The binder, a nanobody, covers a surface of the gammaproteobacterial ribonuclease P protein component made of an exposed strand edge and a hydrophobic patch between helix and sheet, bordered by lysines and arginines.

Target sequence: MDLGFGRQYRLLTPAHFKRVFDGATCKASGPGILLLARHNDLEHARLGLVIARKSVRHAVDRNRIKRVARESFRHTRAELGNIDIVVLARKGLGELDSAALHTLYGQLWRRLIKAADKHSSRTTGHP

Starting nanobody, the first baseline: QLQLVESGGGLVQAGGSLRLSCTASGFTYIMGWFRQGPGKEREFVASITILGIDINYADSVKGRFTISRDNAKNTLYLQMNSLKSEDTAVYYCAAEETTFSDGTIEVSGKEYWGKGTRVTVSS

Predicted starting complex, target first:
Amino acid sequence: MDLGFGRQYRLLTPAHFKRVFDGATCKASGPGILLLARHNDLEHARLGLVIARKSVRHAVDRNRIKRVARESFRHTRAELGNIDIVVLARKGLGELDSAALHTLYGQLWRRLIKAADKHSSRTTGHP
Amino acid sequence: QLQLVESGGGLVQAGGSLRLSCTASGFTYIMGWFRQGPGKEREFVASITILGIDINYADSVKGRFTISRDNAKNTLYLQMNSLKSEDTAVYYCAAEETTFSDGTIEVSGKEYWGKGTRVTVSS
Repeated sequence: MDLGFGRQYRLLTPAHFKRVFDGATCKASGPGILLLARHNDLEHARLGLVIARKSVRHAVDRNRIKRVARESFRHTRAELGNIDIVVLARKGLGELDSAALHTLYGQLWRRLIKAADKHSSRTTGHP
Repeated sequence: QLQLVESGGGLVQAGGSLRLSCTASGFTYIMGWFRQGPGKEREFVASITILGIDINYADSVKGRFTISRDNAKNTLYLQMNSLKSEDTAVYYCAAEETTFSDGTIEVSGKEYWGKGTRVTVSS
């Protein structure tokens, strides 16, 4: 049993990431962070991260960013629906502790959920 | 291993234009152009990320050079206009290493380089 972040929930190849970069339909941003999302043809959401050493210099900070992102994603995955998400860590994100990161990710997931619902409703035209 | 292949160099008169290309063998997040003139150290020219969010130019080329990329073709471009004799150099394509682990792309800062393409600007 996958406890919430098995390989099926991850973007694992350059092609997976490129697909999101080339066609993101939803975006959400916060201090030191940008989320890009694109609908997928799967039965669940997937998560990928991009972290540059120039943006987050210390390995301990990069590891905390990844770990909290995955944990927060796992708790929200069912609500995220059928989207592939890329988290881009930018300058400043490494300064947040775990509690601040959890709050930030939670806020950003909710924005993506809302944006994805609006995009889907507009394309279908249903009242 | 990422490979970068430049093309488009040549001889051009001052005031002229030239377009350089660089094809990457795989995924890149950040790509850029550097150049090395005769007897000089290699210097930064321009850089661009995959989304086009962060574009940077050296002051010496601003307004004359335009960097761009075609992500579908994994190709980086440098349009060079209003060329000067000071622009004579070997131009190198560069990209930063990316590694993939457990659903993460890490951009390590290690650089991959092409072999360069020569640009000569005659007066």

All structures and changes in binding here come from computation, not measurement. Numbering is sequential along each chain rather than by an antibody scheme. Each variant mutates the binder and is compared with the baseline, the best design so far.

L51R replaces a leucine that rests against target F21, L36 and L88. The variant ranks about level, so the baseline stands. Arginine keeps only the F21 contact, while binder I53 reaches target L34, which may offset the loss.

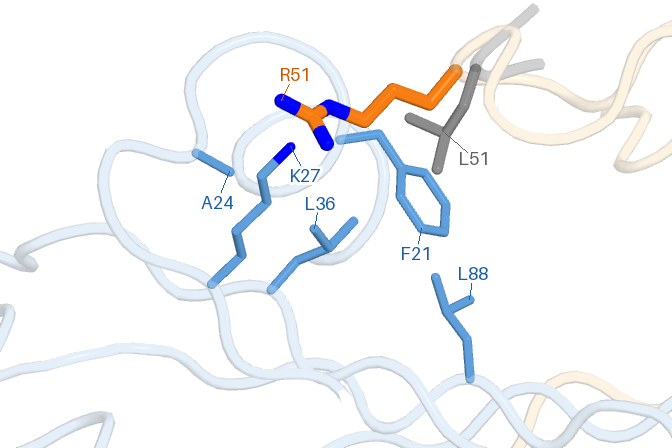
L51R near target F21, L36 and L88, with the old side chain gray, the new one orange and target residues blue. Dashes in these pictures mark polar contacts in a single prediction; the description keeps to bonds found in a majority of the models.

T104Q alters a threonine that touches target L49 and K66 and hydrogen-bonds to R70. It is predicted to diminish binding. Glutamine retains those contacts and adds a hydrogen bond to K66, and binder I53 meets target L34. However, binder D102 loses its backbone hydrogen bond with target R70, and binder F27 leaves target P14, suggesting that the longer side chain shifts the fit.

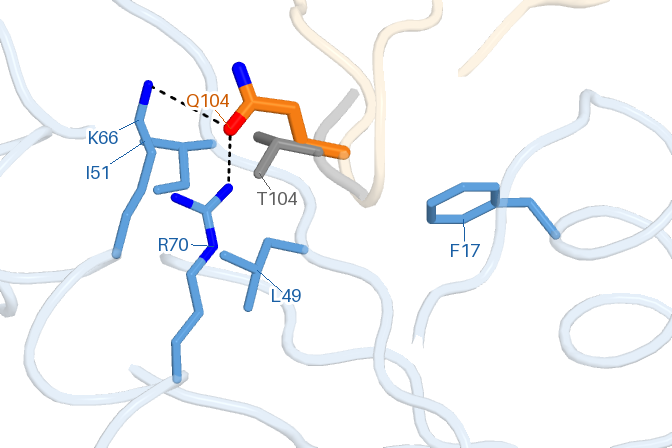
T104Q beside target L49, K66 and R70.

G103S adds a side chain where the binder's backbone pairs with that of target L49. The ranking hardly moves, and glycine stays. Serine preserves the pairing and touches target R10, so there seems to be room for it but little to gain.

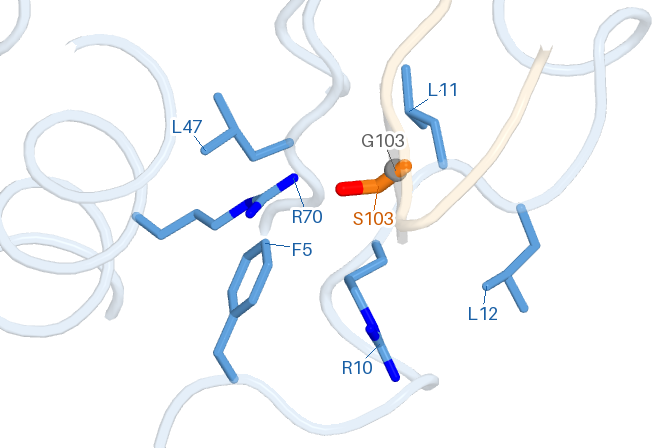
G103S with target R10, L12 and R70.

F100L swaps a ring lying against target P14 and F17 for a branched aliphatic group. This variant ranks better and becomes the baseline. Leucine holds both contacts and adds target L12 and T13, probably because its shape better suits the loop leading into the helix.

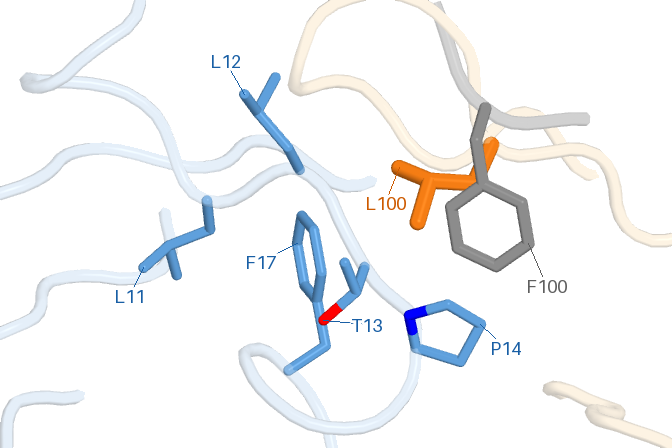
F100L beside target L12, T13, P14 and F17.

I105L moves the branch point of a residue that contacts target F17, F21 and V50 and pairs with the backbone of L49 and I51. Predicted binding is essentially unchanged, and the mutation is not kept. Leucine reproduces every contact, consistent with either isomer fitting here.

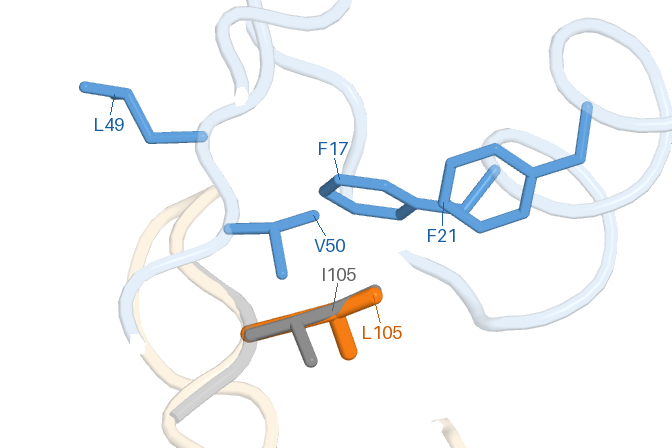
I105L among target F17, F21, L49 and V50.

Binder D54 forms a salt bridge with target R90, and D54W puts a large aromatic there. The result ranks worse. Tryptophan lies against target L34, L88 and R90, but that packing apparently fails to repay the lost charge pair.

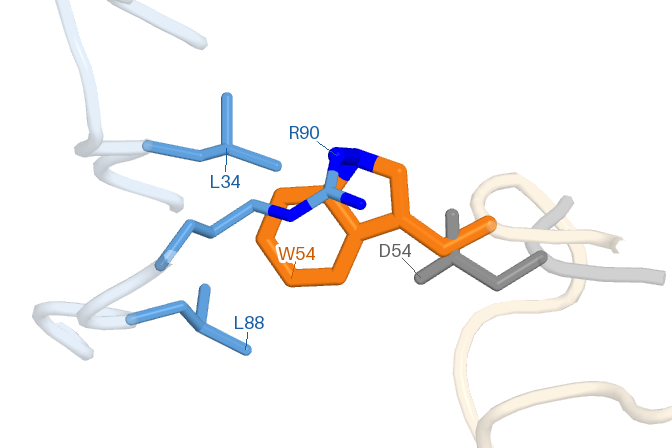
D54W with target L34, L88 and R90.

F27Q, D54Y and E106Y come together. In the baseline, F27 touches target P14 and K18, while D54 and E106 form salt bridges with target R90 and K66, respectively. The combination is predicted to diminish binding. Q27 keeps only P14, Y54 contacts target L34 and hydrogen-bonds to R90, and Y106 contacts target I51 and hydrogen-bonds to K66. Binder L100 also loses target L12, and binder T104 loses target K66 and R70. With both salt bridges gone and neighbors disturbed, no single mutation can be blamed.

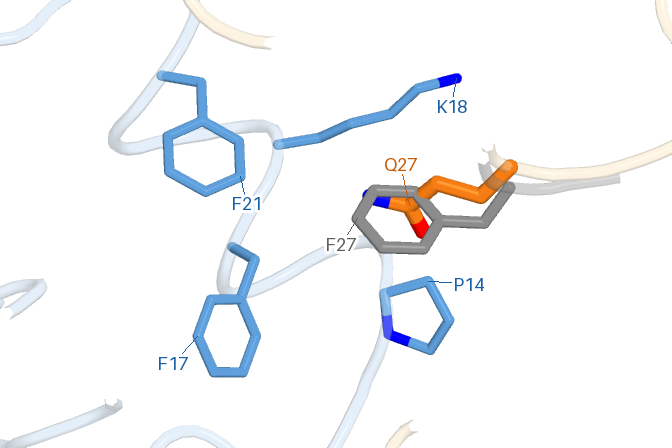
F27Q near target P14, F17, K18 and F21.

Another variant combines I30T, I105L and E106M. I30 has no stable target contact, I105 sits on target F17, F21 and V50, and E106 pairs with target K66. The set ranks better, and all three mutations enter the baseline. T30 makes no stable contact either, L105 keeps its backbone pairing but leaves F21, and M106 trades the salt bridge for packing against target I51 and R62. Since I105L alone is neutral, methionine's nonpolar contacts are a plausible cause, though their effect is not isolated.

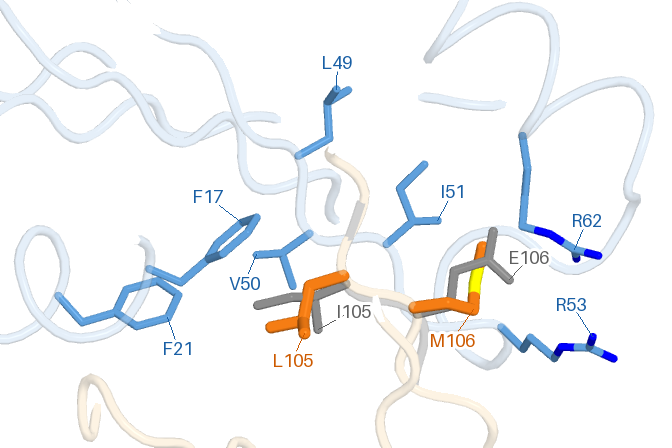
I105L and E106M with target F17, V50, I51 and R62.

L51W enlarges the leucine that now touches target F21 and L36. It ranks worse than the baseline. Tryptophan contacts target F17, K18 and F21 but not L36, and binder E96 gains packing against target K54. The ring may be too bulky for leucine's place, lying along the helix instead.

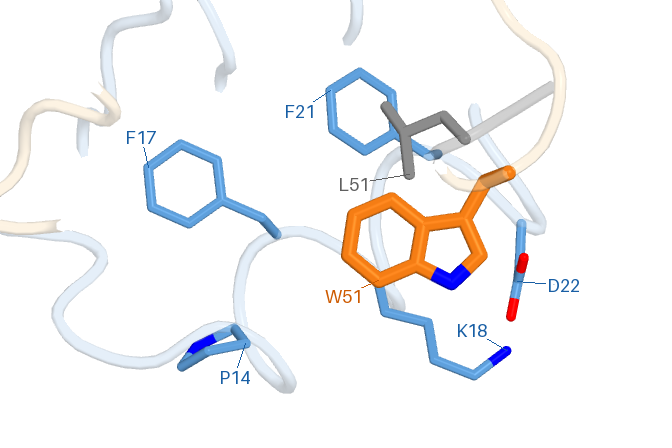
L51W near target F17, K18 and F21, with the old binder superimposed on the new pose.

E97K reverses the charge of a residue with no persistent target contact. The variant ranks far worse. No reliable bound arrangement emerges, so contacts cannot explain the drop. The glutamate may support the shape of the binder's long loop, or lysine may be unwelcome near such a basic target.

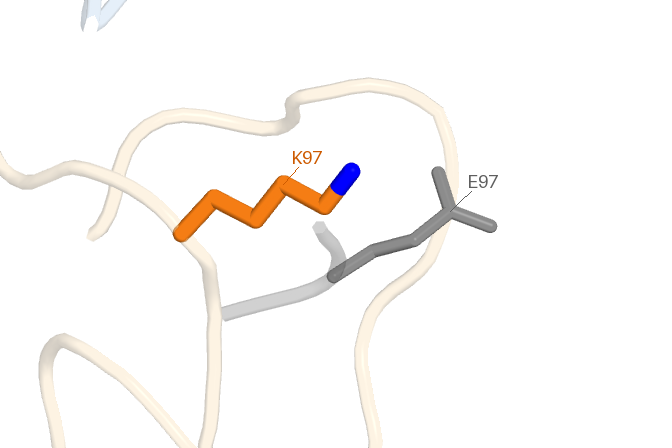
E97K superimposed on the earlier design's pose, with no target residue near enough to draw.

D54Y, now on its own, replaces the aspartate paired with target R90. This mutation is predicted to diminish binding. Tyrosine still touches and hydrogen-bonds to R90, so this result and the tryptophan one together suggest that the arginine favors a small, charged partner.

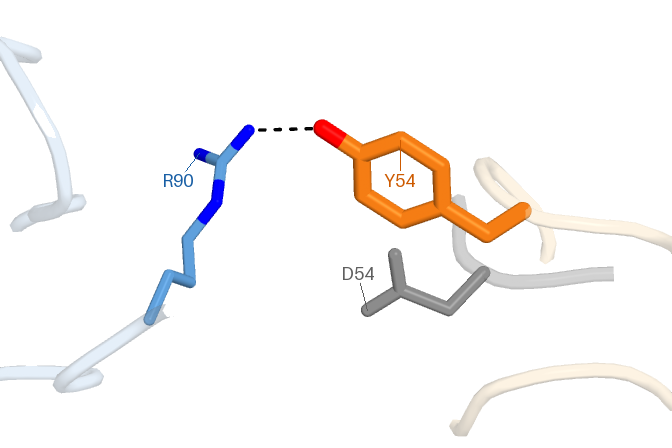
D54Y beside target R90.

K110F exchanges a lysine without lasting target contact for an aromatic residue. It is predicted to boost binding and joins the baseline. Phenylalanine has no lasting contact either, leaving the gain unexplained by the interface. Removing positive charge may help, which would agree with E97K.

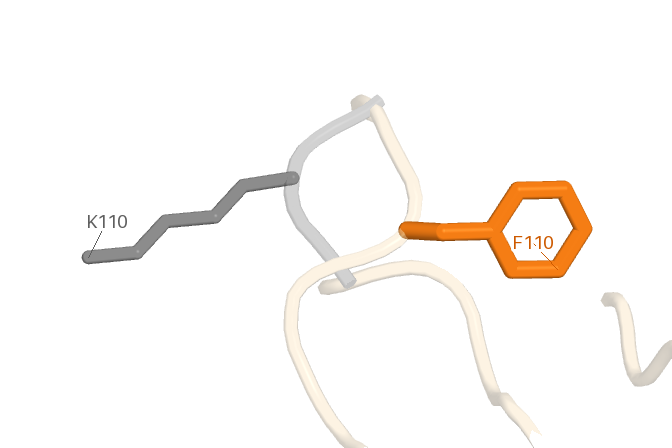
K110F with the old binder superimposed on the new pose and no target residue near enough to draw.

V107L lengthens a residue that touches target A52 and pairs with the backbone of I51 and R53. The two designs rank about equally, so valine remains. Leucine keeps these interactions and adds target V50, perhaps balanced by loss of the salt bridge from binder E96 to target K54.

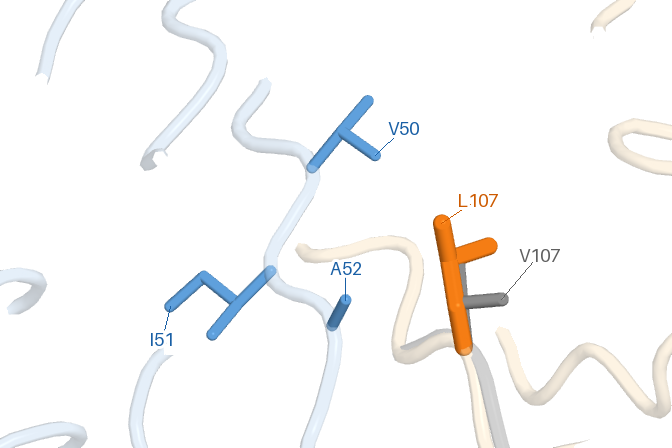
V107L alongside target V50, I51 and A52.

L105F places a ring where leucine meets target F17 and V50. The variant ranks worse. Phenylalanine preserves those contacts and the backbone pairing and also reaches target P14, so no lost contact accounts for the outcome. The space may simply suit an aliphatic side chain better.

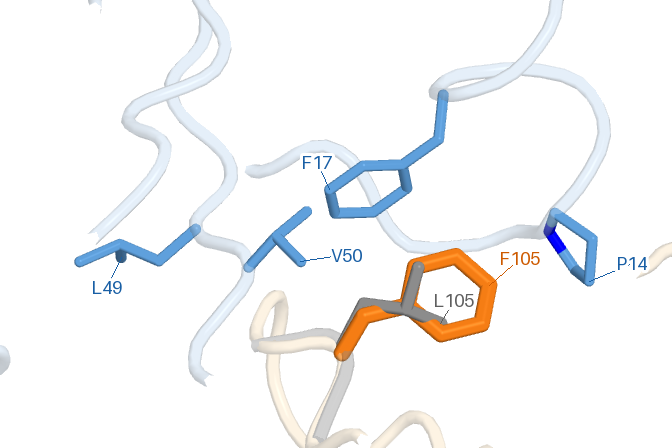
L105F among target P14, F17, L49 and V50.

F27Y, Y29L and L100N jointly alter the residues covering the hydrophobic patch. F27 touches target P14, K18 and F21; Y29 touches target F21, V50 and L88; and L100 touches target L12, T13, P14 and F17. Together they are predicted to diminish binding sharply. Y27 loses P14, L29 retains only F21, and N100 trades its packing for a hydrogen bond to the L12 backbone. Binder L51 also leaves F21, although binder V107 gains target I51. Thinner coverage of the patch is the likely cause, but the mutations' shares cannot be separated.

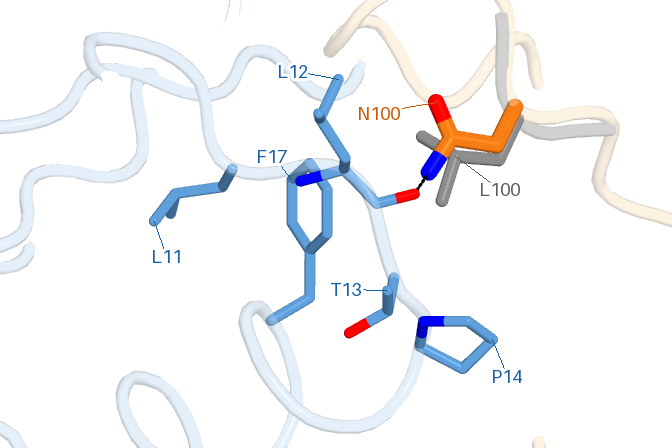
L100N beside target L12, T13, P14 and F17.

I50L changes the branching of a residue resting on target F21. It ranks worse, and isoleucine stays. Leucine still touches F21, so the contacts offer no explanation, though beta branching may better support the binder's local structure.

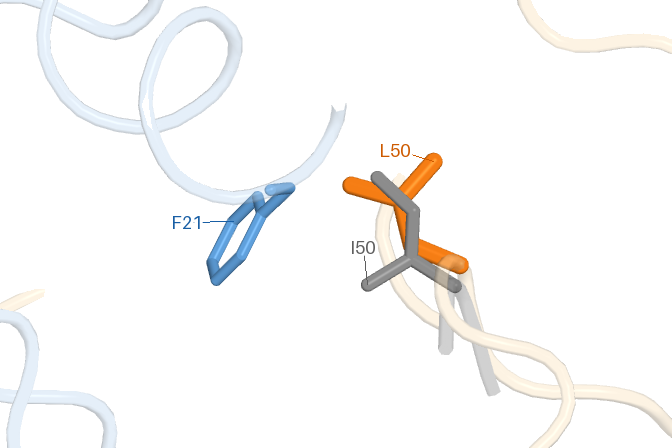
I50L next to target F21.

The best design overall carries I30T, F100L, I105L, E106M and K110F. It ranks far better than the start, and its interface is modelled with confidence.

Final sequence: QLQLVESGGGLVQAGGSLRLSCTASGFTYTMGWFRQGPGKEREFVASITILGIDINYADSVKGRFTISRDNAKNTLYLQMNSLKSEDTAVYYCAAEETTLSDGTLMVSGFEYWGKGTRVTVSS

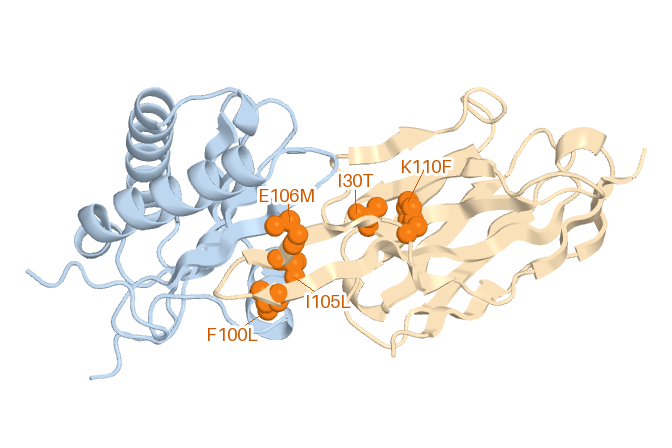
The final complex, with the target pale blue, the binder pale orange and side chains that differ from the start as orange spheres.

The predictions favor a binder whose long loop runs along the target's strand edge, with the backbones of binder G103, L105 and V107 pairing with target L49, I51 and R53. That loop does best with leucine at 100, threonine rather than glutamine at 104, and leucine or isoleucine rather than phenylalanine at 105. Serine at 103 and leucine at 107 are tolerated, while methionine at 106 is supported only as part of a combination. Binder F27, Y29, I50 and L51 surround target F21 with aromatic and aliphatic groups. Position 51 accepts arginine, but tryptophan there, leucine at 50 and broad thinning of this cover are disfavored.

Around the rim, the modelled interface pairs binder D54, E96 and D102 with target R90, K54 and R10, respectively. Of these acids only D54 is varied, and aromatics are poor substitutes for it. Away from direct contact, the predictions favor glutamate at 97 and phenylalanine at 110, with lysine best avoided at both.